Mutations in a minibinder designed against Polarella glacialis FAM136A

The starting design is a 63-residue minibinder that lays its first helix along a largely helical surface of protein FAM136A from Polarella glacialis. All structures and changes in binding described here are computational predictions, not experimental observations.

Target sequence: MDDVQKFTKLVEDLQSRVQVQMLPSEKKMAQCALDCYNVPTDYNAVHRCVEGCQNQMQQVAKRVSGEFESLQGSVQACQQSVIKRLEPKFENARSDPEAQKALTVEFENGARRCIKDAEPLLGEMEARVKNILR

Starting binder sequence: DFKKFYEIIFLLNKLQAEALLSGKLGPGEIEEIRKKAMEDFKEDDDEEEVMEELKKIIEKYEK

This is the structural model for those sequences.
């Protein structure tokens, strides 16, 4: 569990940095929306203008959150693949508690490798997020 | 935001592996446990309490 908890901390730290990096984009959206009210003679035109500003920010936010969701899906898929690789051994182990314990350890080792393999990808993920927020 | 996502999926995937090894739980039961654990985290429940519940379920299959 300690290496999984370490990975969670690394992702939380990245998420905190990304939240700060999003603030300039949020400021631009707020200014964009504020400028829509400079000619407030048409209710629908102002609200369409504001919606356009909000949609731009929503696209940016969706791309950023998509990076974190993709990471989650990748680790889950990797750990599911560990189960799938071990499944041919499960039937012969079903009446053998010592074989079950050994295969459980094999699963844990494989699942922790999924976490370790994801750690170096965080740097690339942060670079993609910075490019989204440019 | 799902603070302990990686810990929870690790425990759920371990439970799935142990259930398949022992044959004591069917795929439907495993999926219901996964669904409930994920719902409890989204409702801002105590993540440590949910983790402890999952560990207790896993311990039943280690015996």

Near the beginning of this helix, binder Tyr6 and Phe10 rest against mostly nonpolar target side chains. In the middle, binder Asn13 and Gln16 hydrogen bond to target glutamines, and binder Lys14 forms a salt bridge with target Glu108. At the far end, binder Ala17 lies against target Ile83 and Phe107, while binder Leu20 and Leu21 meet target Phe90. Each round mutates the binder and is compared with the parent sequence, the best design up to that point.

Round 1. Leu11Ser + Arg34Glu alters two peripheral residues: Leu11 grazes target Met1, and Arg34, on the second helix, grazes target Gln76 and Gln80. Predicted binding is reduced, and the parent stays. Ser11 and Glu34 remain marginal, but binder Glu7 loses its hydrogen bond to target Thr8, while binder Tyr6 gains target Ile115. Serine's weaker helix propensity or the charge reversal could be responsible.

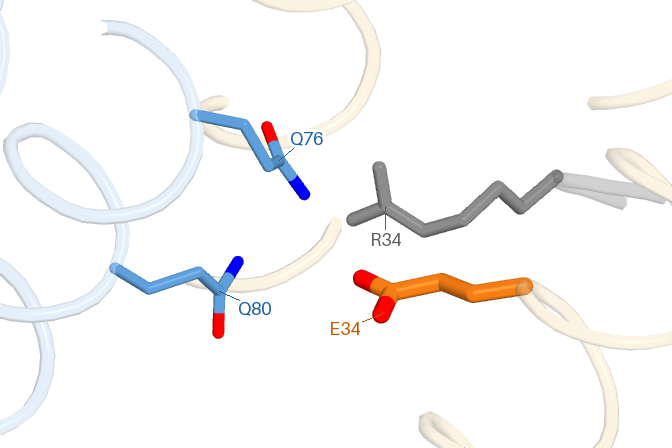
Arg34Glu beside target Gln76 and Gln80, with the old side chain in gray, the new one in orange and target residues in blue. Throughout, dashed lines are the polar contacts of just the one model drawn; a bond that most other predictions lack is treated as absent in the text.

Round 2. In Phe5Tyr + Gln16Glu, the original Phe5 lies against target Gln72, and Gln16 hydrogen bonds to target Gln80 while touching Ile83. The pair is predicted to be neutral and is not adopted. Tyr5 adds a hydrogen bond to the backbone of target Gln72, with no evident benefit. Glu16 keeps the glutamine's contacts, as suits a similarly shaped hydrogen bond acceptor.

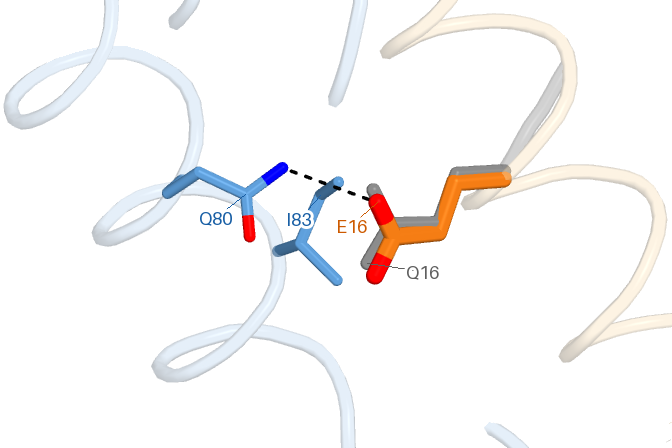
Gln16Glu with target Gln80 and Ile83.

Round 3. Phe10Met replaces the ring that sits among target Met1, Val4, Ala111 and Arg112. It is predicted to be strongly deleterious and is dropped. The variant cannot be placed on the target with confidence. Methionine is hydrophobic but flexible, and probably cannot reproduce the ring's broad, rigid surface.

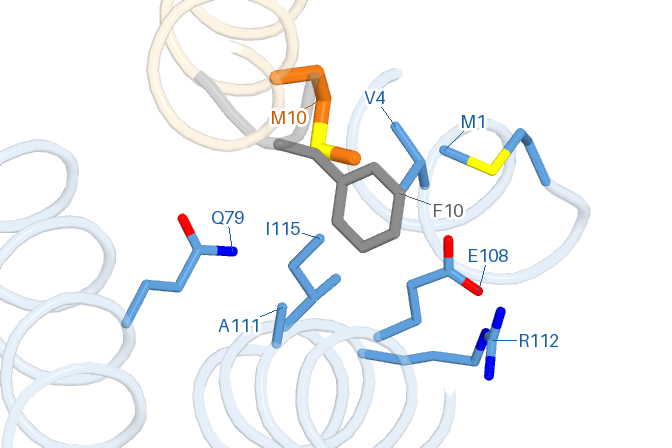
Phe10Met with target residues including Met1, Val4, Ala111 and Arg112.

Round 4. Phe10Val puts a short, branched side chain at the same site, where the ring spans target Met1, Val4, Ala111 and Arg112. Predicted binding is greatly reduced, so Phe10 stays. Again no reliable complex emerges. Valine likely leaves much of the space empty, and its branching also suits a helix poorly.

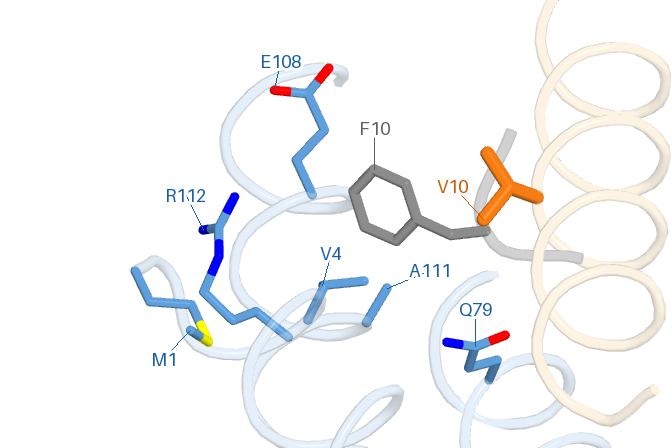
Phe10Val with target residues including Met1, Val4, Ala111 and Arg112.

Round 5. Asp1Ser + Phe10Tyr changes the terminal residue, which brushes target Gln15, and adds a hydroxyl to the ring at position 10. The combination is predicted to be harmless, though it is not retained. Ser1 has no stable contact, and Tyr10 keeps target Met1, Val4 and Ala111 but not Arg112. Set beside methionine and valine, this suggests that the site needs an aromatic ring.

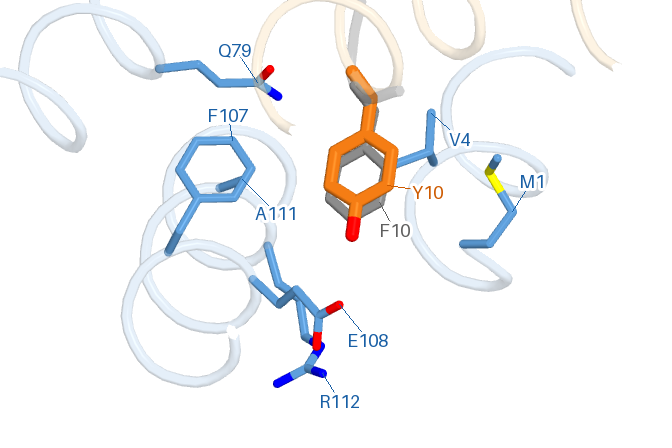
Phe10Tyr with target residues including Met1, Val4, Ala111 and Arg112.

Round 6. Asp1Thr + Glu7Ser again replaces the residue near target Gln15, along with a glutamate that touches target Met1, Val4 and Gln5 and hydrogen bonds to Thr8. Predicted binding is essentially unchanged, as is the parent. Thr1 still brushes target Gln15, and Ser7 only skims target Val4 and Thr8. The glutamate's contacts appear dispensable, perhaps because water competes for such polar interactions.

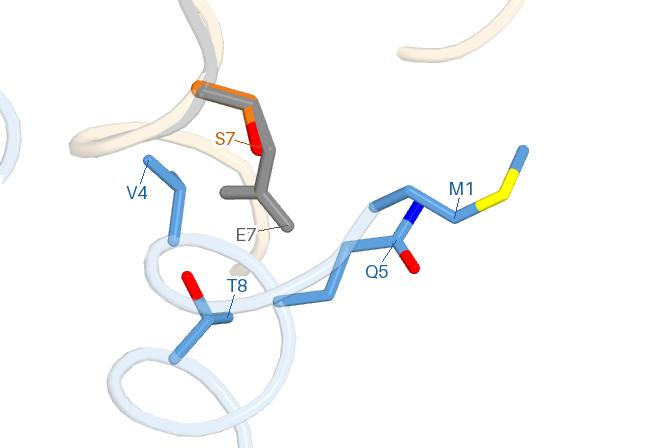
Glu7Ser with target Met1, Val4, Gln5 and Thr8.

Round 7. Tyr6Glu + Asn13Phe replaces Tyr6, which contacts target Phe7, Val11, Leu71, Gln72 and Val75, and Asn13, which hydrogen bonds to target Gln76, Gln79 and Gln80 beside Phe107. The pair is predicted to be very harmful and is discarded. No dependable binding mode is found. A charge enters a nonpolar patch and a bulky ring displaces a hydrogen bonding amide, so either could suffice.

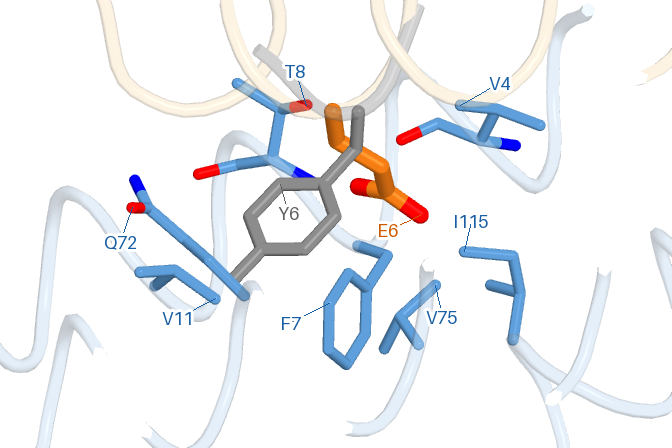
Tyr6Glu, laid onto the parent's pose, with target residues including Phe7, Val11, Gln72 and Val75.

Round 8. Leu20Ile exchanges a residue that rests on target Phe90 and forms a backbone hydrogen bond to target Arg94. The exchange is predicted to be neutral, and leucine stays. Ile20 preserves both interactions, and binder Ala17 now reaches target Phe90. Either aliphatic shape seems to fit.

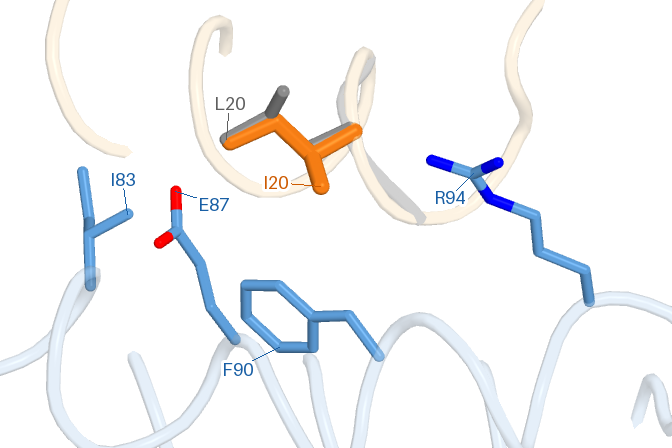
Leu20Ile with target Ile83, Glu87, Phe90 and Arg94.

Round 9. Phe2Ile + Ser22Thr changes Phe2, a loop residue with no stable target contact, and Ser22, which grazes target Arg94 and Gln100. Predicted binding is improved, and this variant becomes the parent sequence. Ile2 settles against target Val11, Glu12, Gln15 and Phe68, whereas Thr22 remains marginal. The extended nonpolar contact is the likelier explanation, although neither mutation is tested alone.

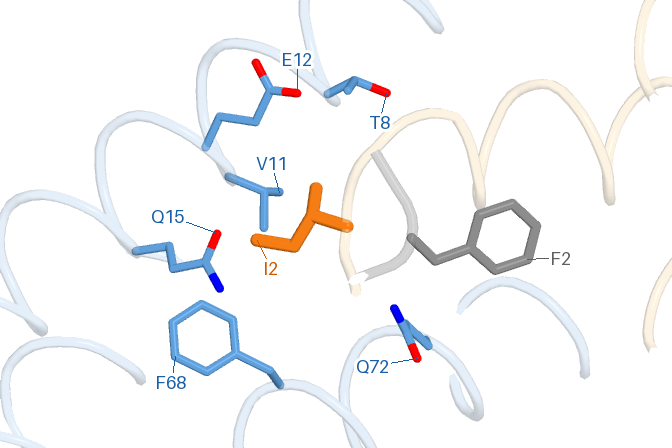
Phe2Ile with target residues including Val11, Glu12, Gln15 and Phe68.

Round 10. Leu21Gln places an amide where leucine contacts target Phe90, Gln100 and Leu103. The mutation is predicted to be severely deleterious and is rejected. The modelled complex becomes uncertain. Burying a polar group against target Phe90 and Leu103 is probably costly, which marks Leu21 as a hydrophobic anchor.

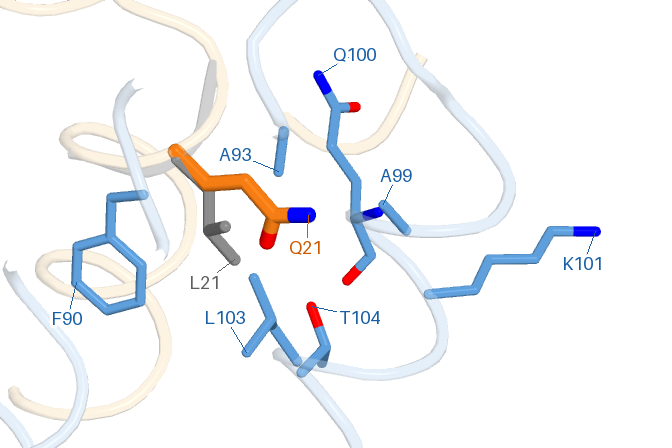
Leu21Gln, laid onto the parent's pose, with target residues including Phe90, Gln100 and Leu103.

Round 11. Phe5Arg + Glu7Ala removes the ring on target Gln72 and the glutamate bonded to target Thr8. Predicted binding is sharply reduced, and the parent stands. Arg5 still meets target Gln72, while Ala7 only skims target Val4 and Thr8. Elsewhere, binder Tyr6 gains a hydrogen bond to the backbone of target Gln72, but binder Ile2 loses target Glu12 and binder Leu11 loses target Met1. The earlier tolerance of Ser7 casts suspicion on Arg5, though the contacts do not explain so large an effect.

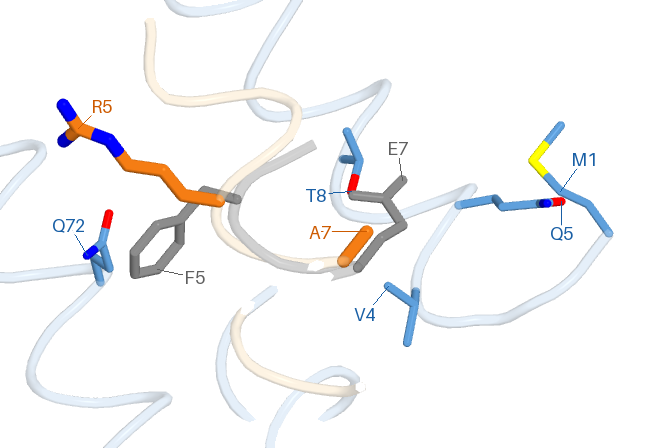
Phe5Arg + Glu7Ala with target Met1, Val4, Gln5, Thr8 and Gln72.

Round 12. Tyr6Val + Glu18Ala shortens Tyr6, which in this parent contacts target Phe7, Leu71, Gln72 and Val75, and Glu18, which touches target Thr104. The pair is predicted to be harmful and is not kept. Val6 reaches only target Phe7 and Ile115, Ala18 has no lasting contact, and binder Ile2 loses target Val11, Glu12 and Gln15. An underfilled site at position 6 plausibly disturbs this end of the interface, though Ala18 may contribute.

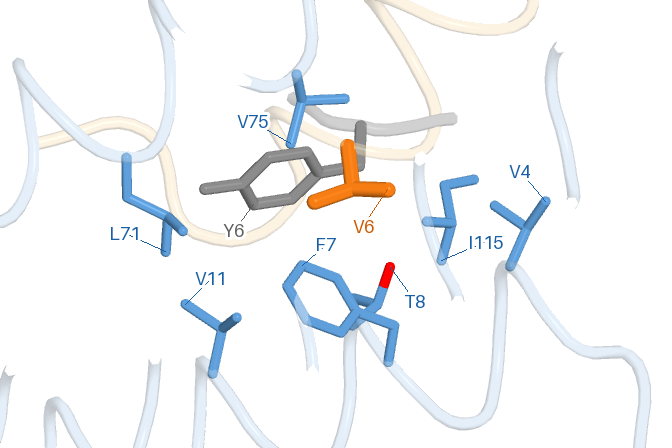
Tyr6Val with target residues including Phe7, Leu71, Val75 and Ile115.

Round 13. Ile9Trp + Leu20Phe enlarges the residues lying on target Gln76 and Phe90, respectively. Predicted binding is greatly reduced, so neither is adopted. Trp9 still meets target Gln76, and Phe20 keeps the leucine's interactions while adding target Ile83. The contacts offer no clear explanation, but one or both rings may be too bulky.

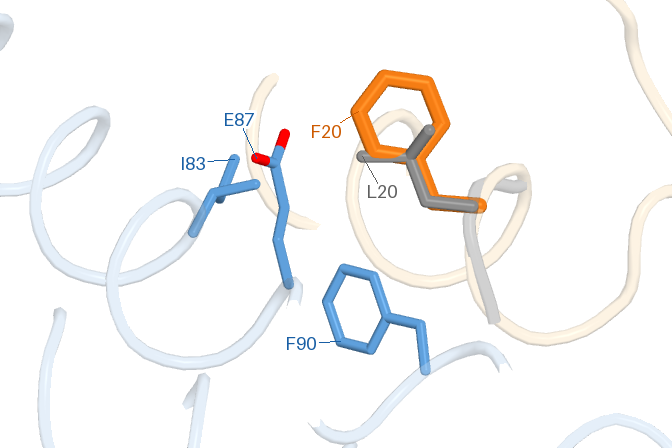
Leu20Phe with target Ile83, Glu87 and Phe90.

Round 14. Gln16Glu is now made alone, at the residue that meets target Gln80 and Ile83. It is predicted to be neutral and is not retained. Glu16 keeps both the hydrogen bond and the packing, suggesting that this position tolerates a negative charge.

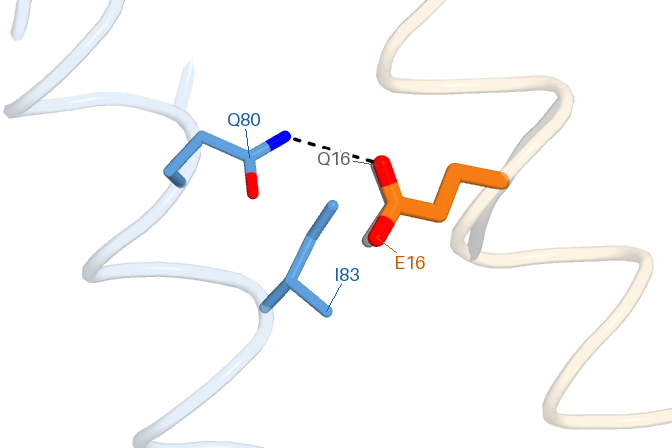
Gln16Glu with target Gln80 and Ile83.

Round 15. Phe5Tyr, also made alone, modifies the ring against target Gln72. Predicted binding is about the same, and Phe5 stays. Tyr5 keeps that contact without the hydrogen bond of round 2, while binder Asn13 packs closer to target Gln79 and binder Glu18 loses target Thr104. The hydroxyl seems to add little.

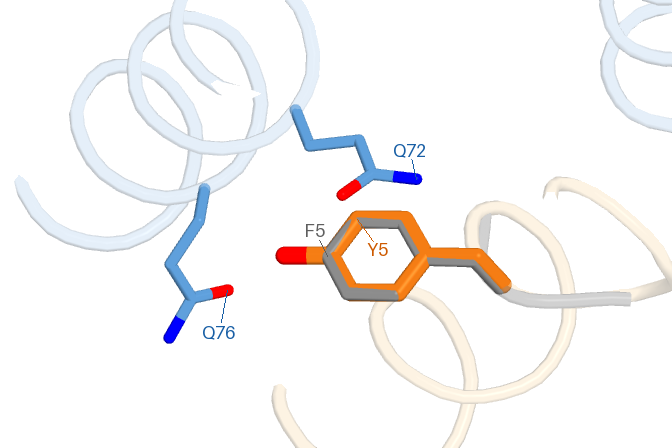
Phe5Tyr with target Gln72 and Gln76.

Round 16. Leu11Phe enlarges a residue that in this parent packs against target Met1. The mutation is predicted to be deleterious and is dropped. Phe11 makes no stable contact, and binder Ile2 loses target Val11, Glu12 and Gln15, although binder Tyr6 and Ile9 gain target Val11 and Val75, respectively. The ring may shift the helix enough to unseat Ile2.

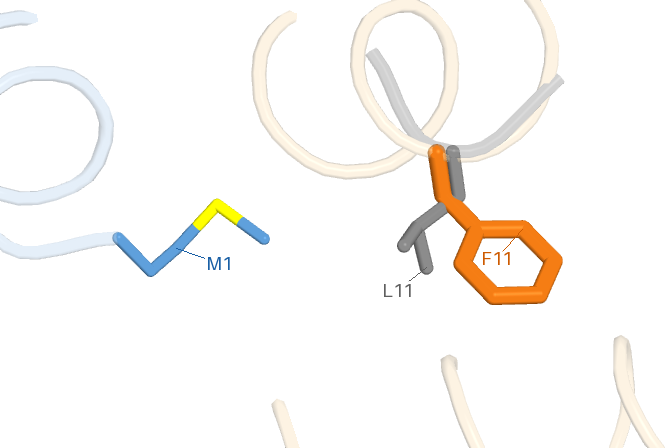
Leu11Phe with target Met1.

Round 17. Lys4Gly removes a side chain from the binder's N-terminal loop that has no stable target contact. The mutation is predicted to be beneficial and joins the parent sequence. Gly4 only brushes target Thr8, so contacts do not account for the gain. Greater backbone freedom or the loss of a positive charge might help the loop settle.

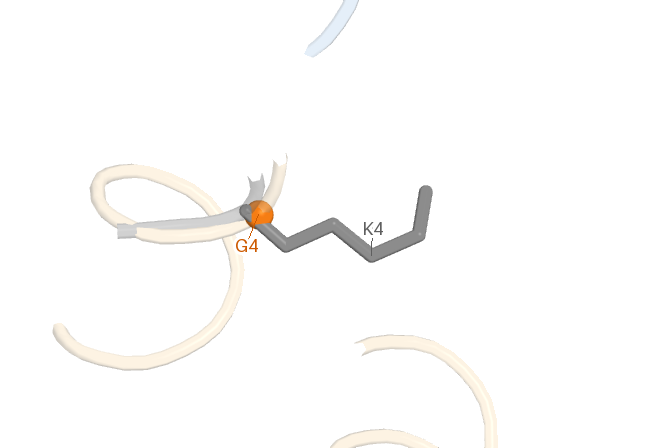
Lys4Gly, with no target residue close enough to be drawn.

Round 18. Phe10Glu + Glu18Ser replaces the ring among target Met1, Val4, Ala111 and Arg112, and the glutamate on target Thr104. The combination is predicted to be highly harmful and is rejected. It yields no trustworthy complex. Loss of the ring is the probable cause, given rounds 3 and 4, although Ser18 is not tested separately.

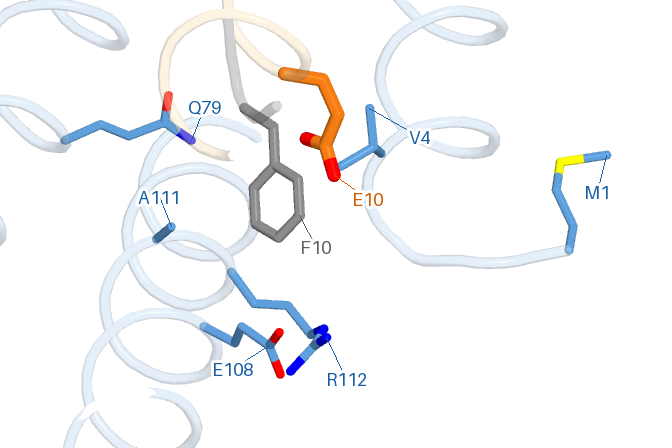
Phe10Glu with target residues including Met1, Val4, Ala111 and Arg112.

Round 19. Phe5Tyr revisits the ring on target Gln72, now with Gly4 beside it. Predicted binding is effectively unchanged, and the parent is kept. Tyr5 makes the same contact, so the two rings again appear interchangeable.

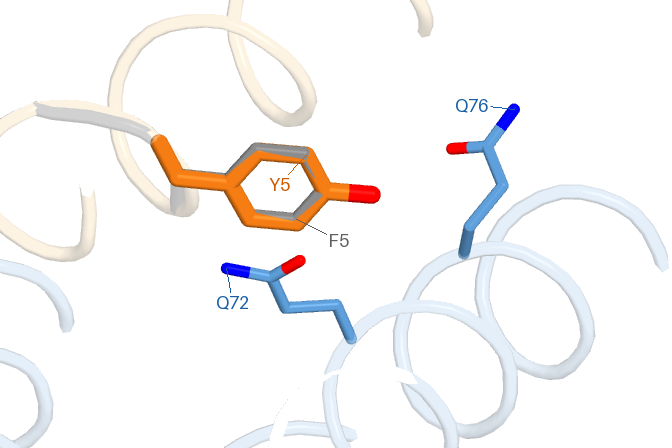
Phe5Tyr with target Gln72 and Gln76.

The best design overall carries Phe2Ile + Lys4Gly + Ser22Thr. Its predicted binding is greatly improved over the start, and its interface is modelled with confidence.

Final binder sequence: DIKGFYEIIFLLNKLQAEALLTGKLGPGEIEEIRKKAMEDFKEDDDEEEVMEELKKIIEKYEK

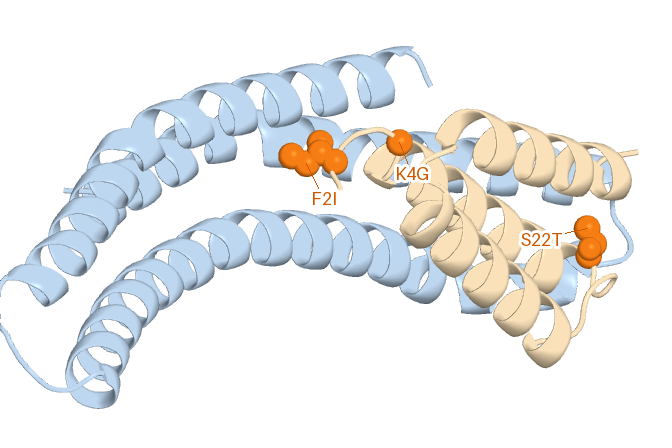
The final complex, with the target in pale blue, the binder in pale orange and the side chains that differ from the start as orange spheres.

For this target, the predictions favor a helix anchored by nonpolar side chains at both ends of its contact surface. The clearest requirements are an aromatic ring at binder position 10, between target Val4 and Ala111, and a hydrophobic residue such as leucine at position 21, against target Phe90 and Leu103. Paired mutations also support keeping binder Tyr6 near target Phe7, Leu71 and Val75, and, less certainly, binder Asn13 among the target glutamines. In the binder's N-terminal loop, the predictions favor Gly4 and probably Ile2, which reaches target Val11 and Phe68.

There is latitude in the binder for Phe or Tyr at position 5, Glu or Ser at 7, Gln or Glu at 16, and Leu or Ile at 20. The predictions argue against nonaromatic residues at 10, a polar amide at 21 and phenylalanine at 11. Small or charged residues at 6, arginine at 5 and bulky rings at 9, 13 or 20 are also suspect, although each is seen only alongside another mutation.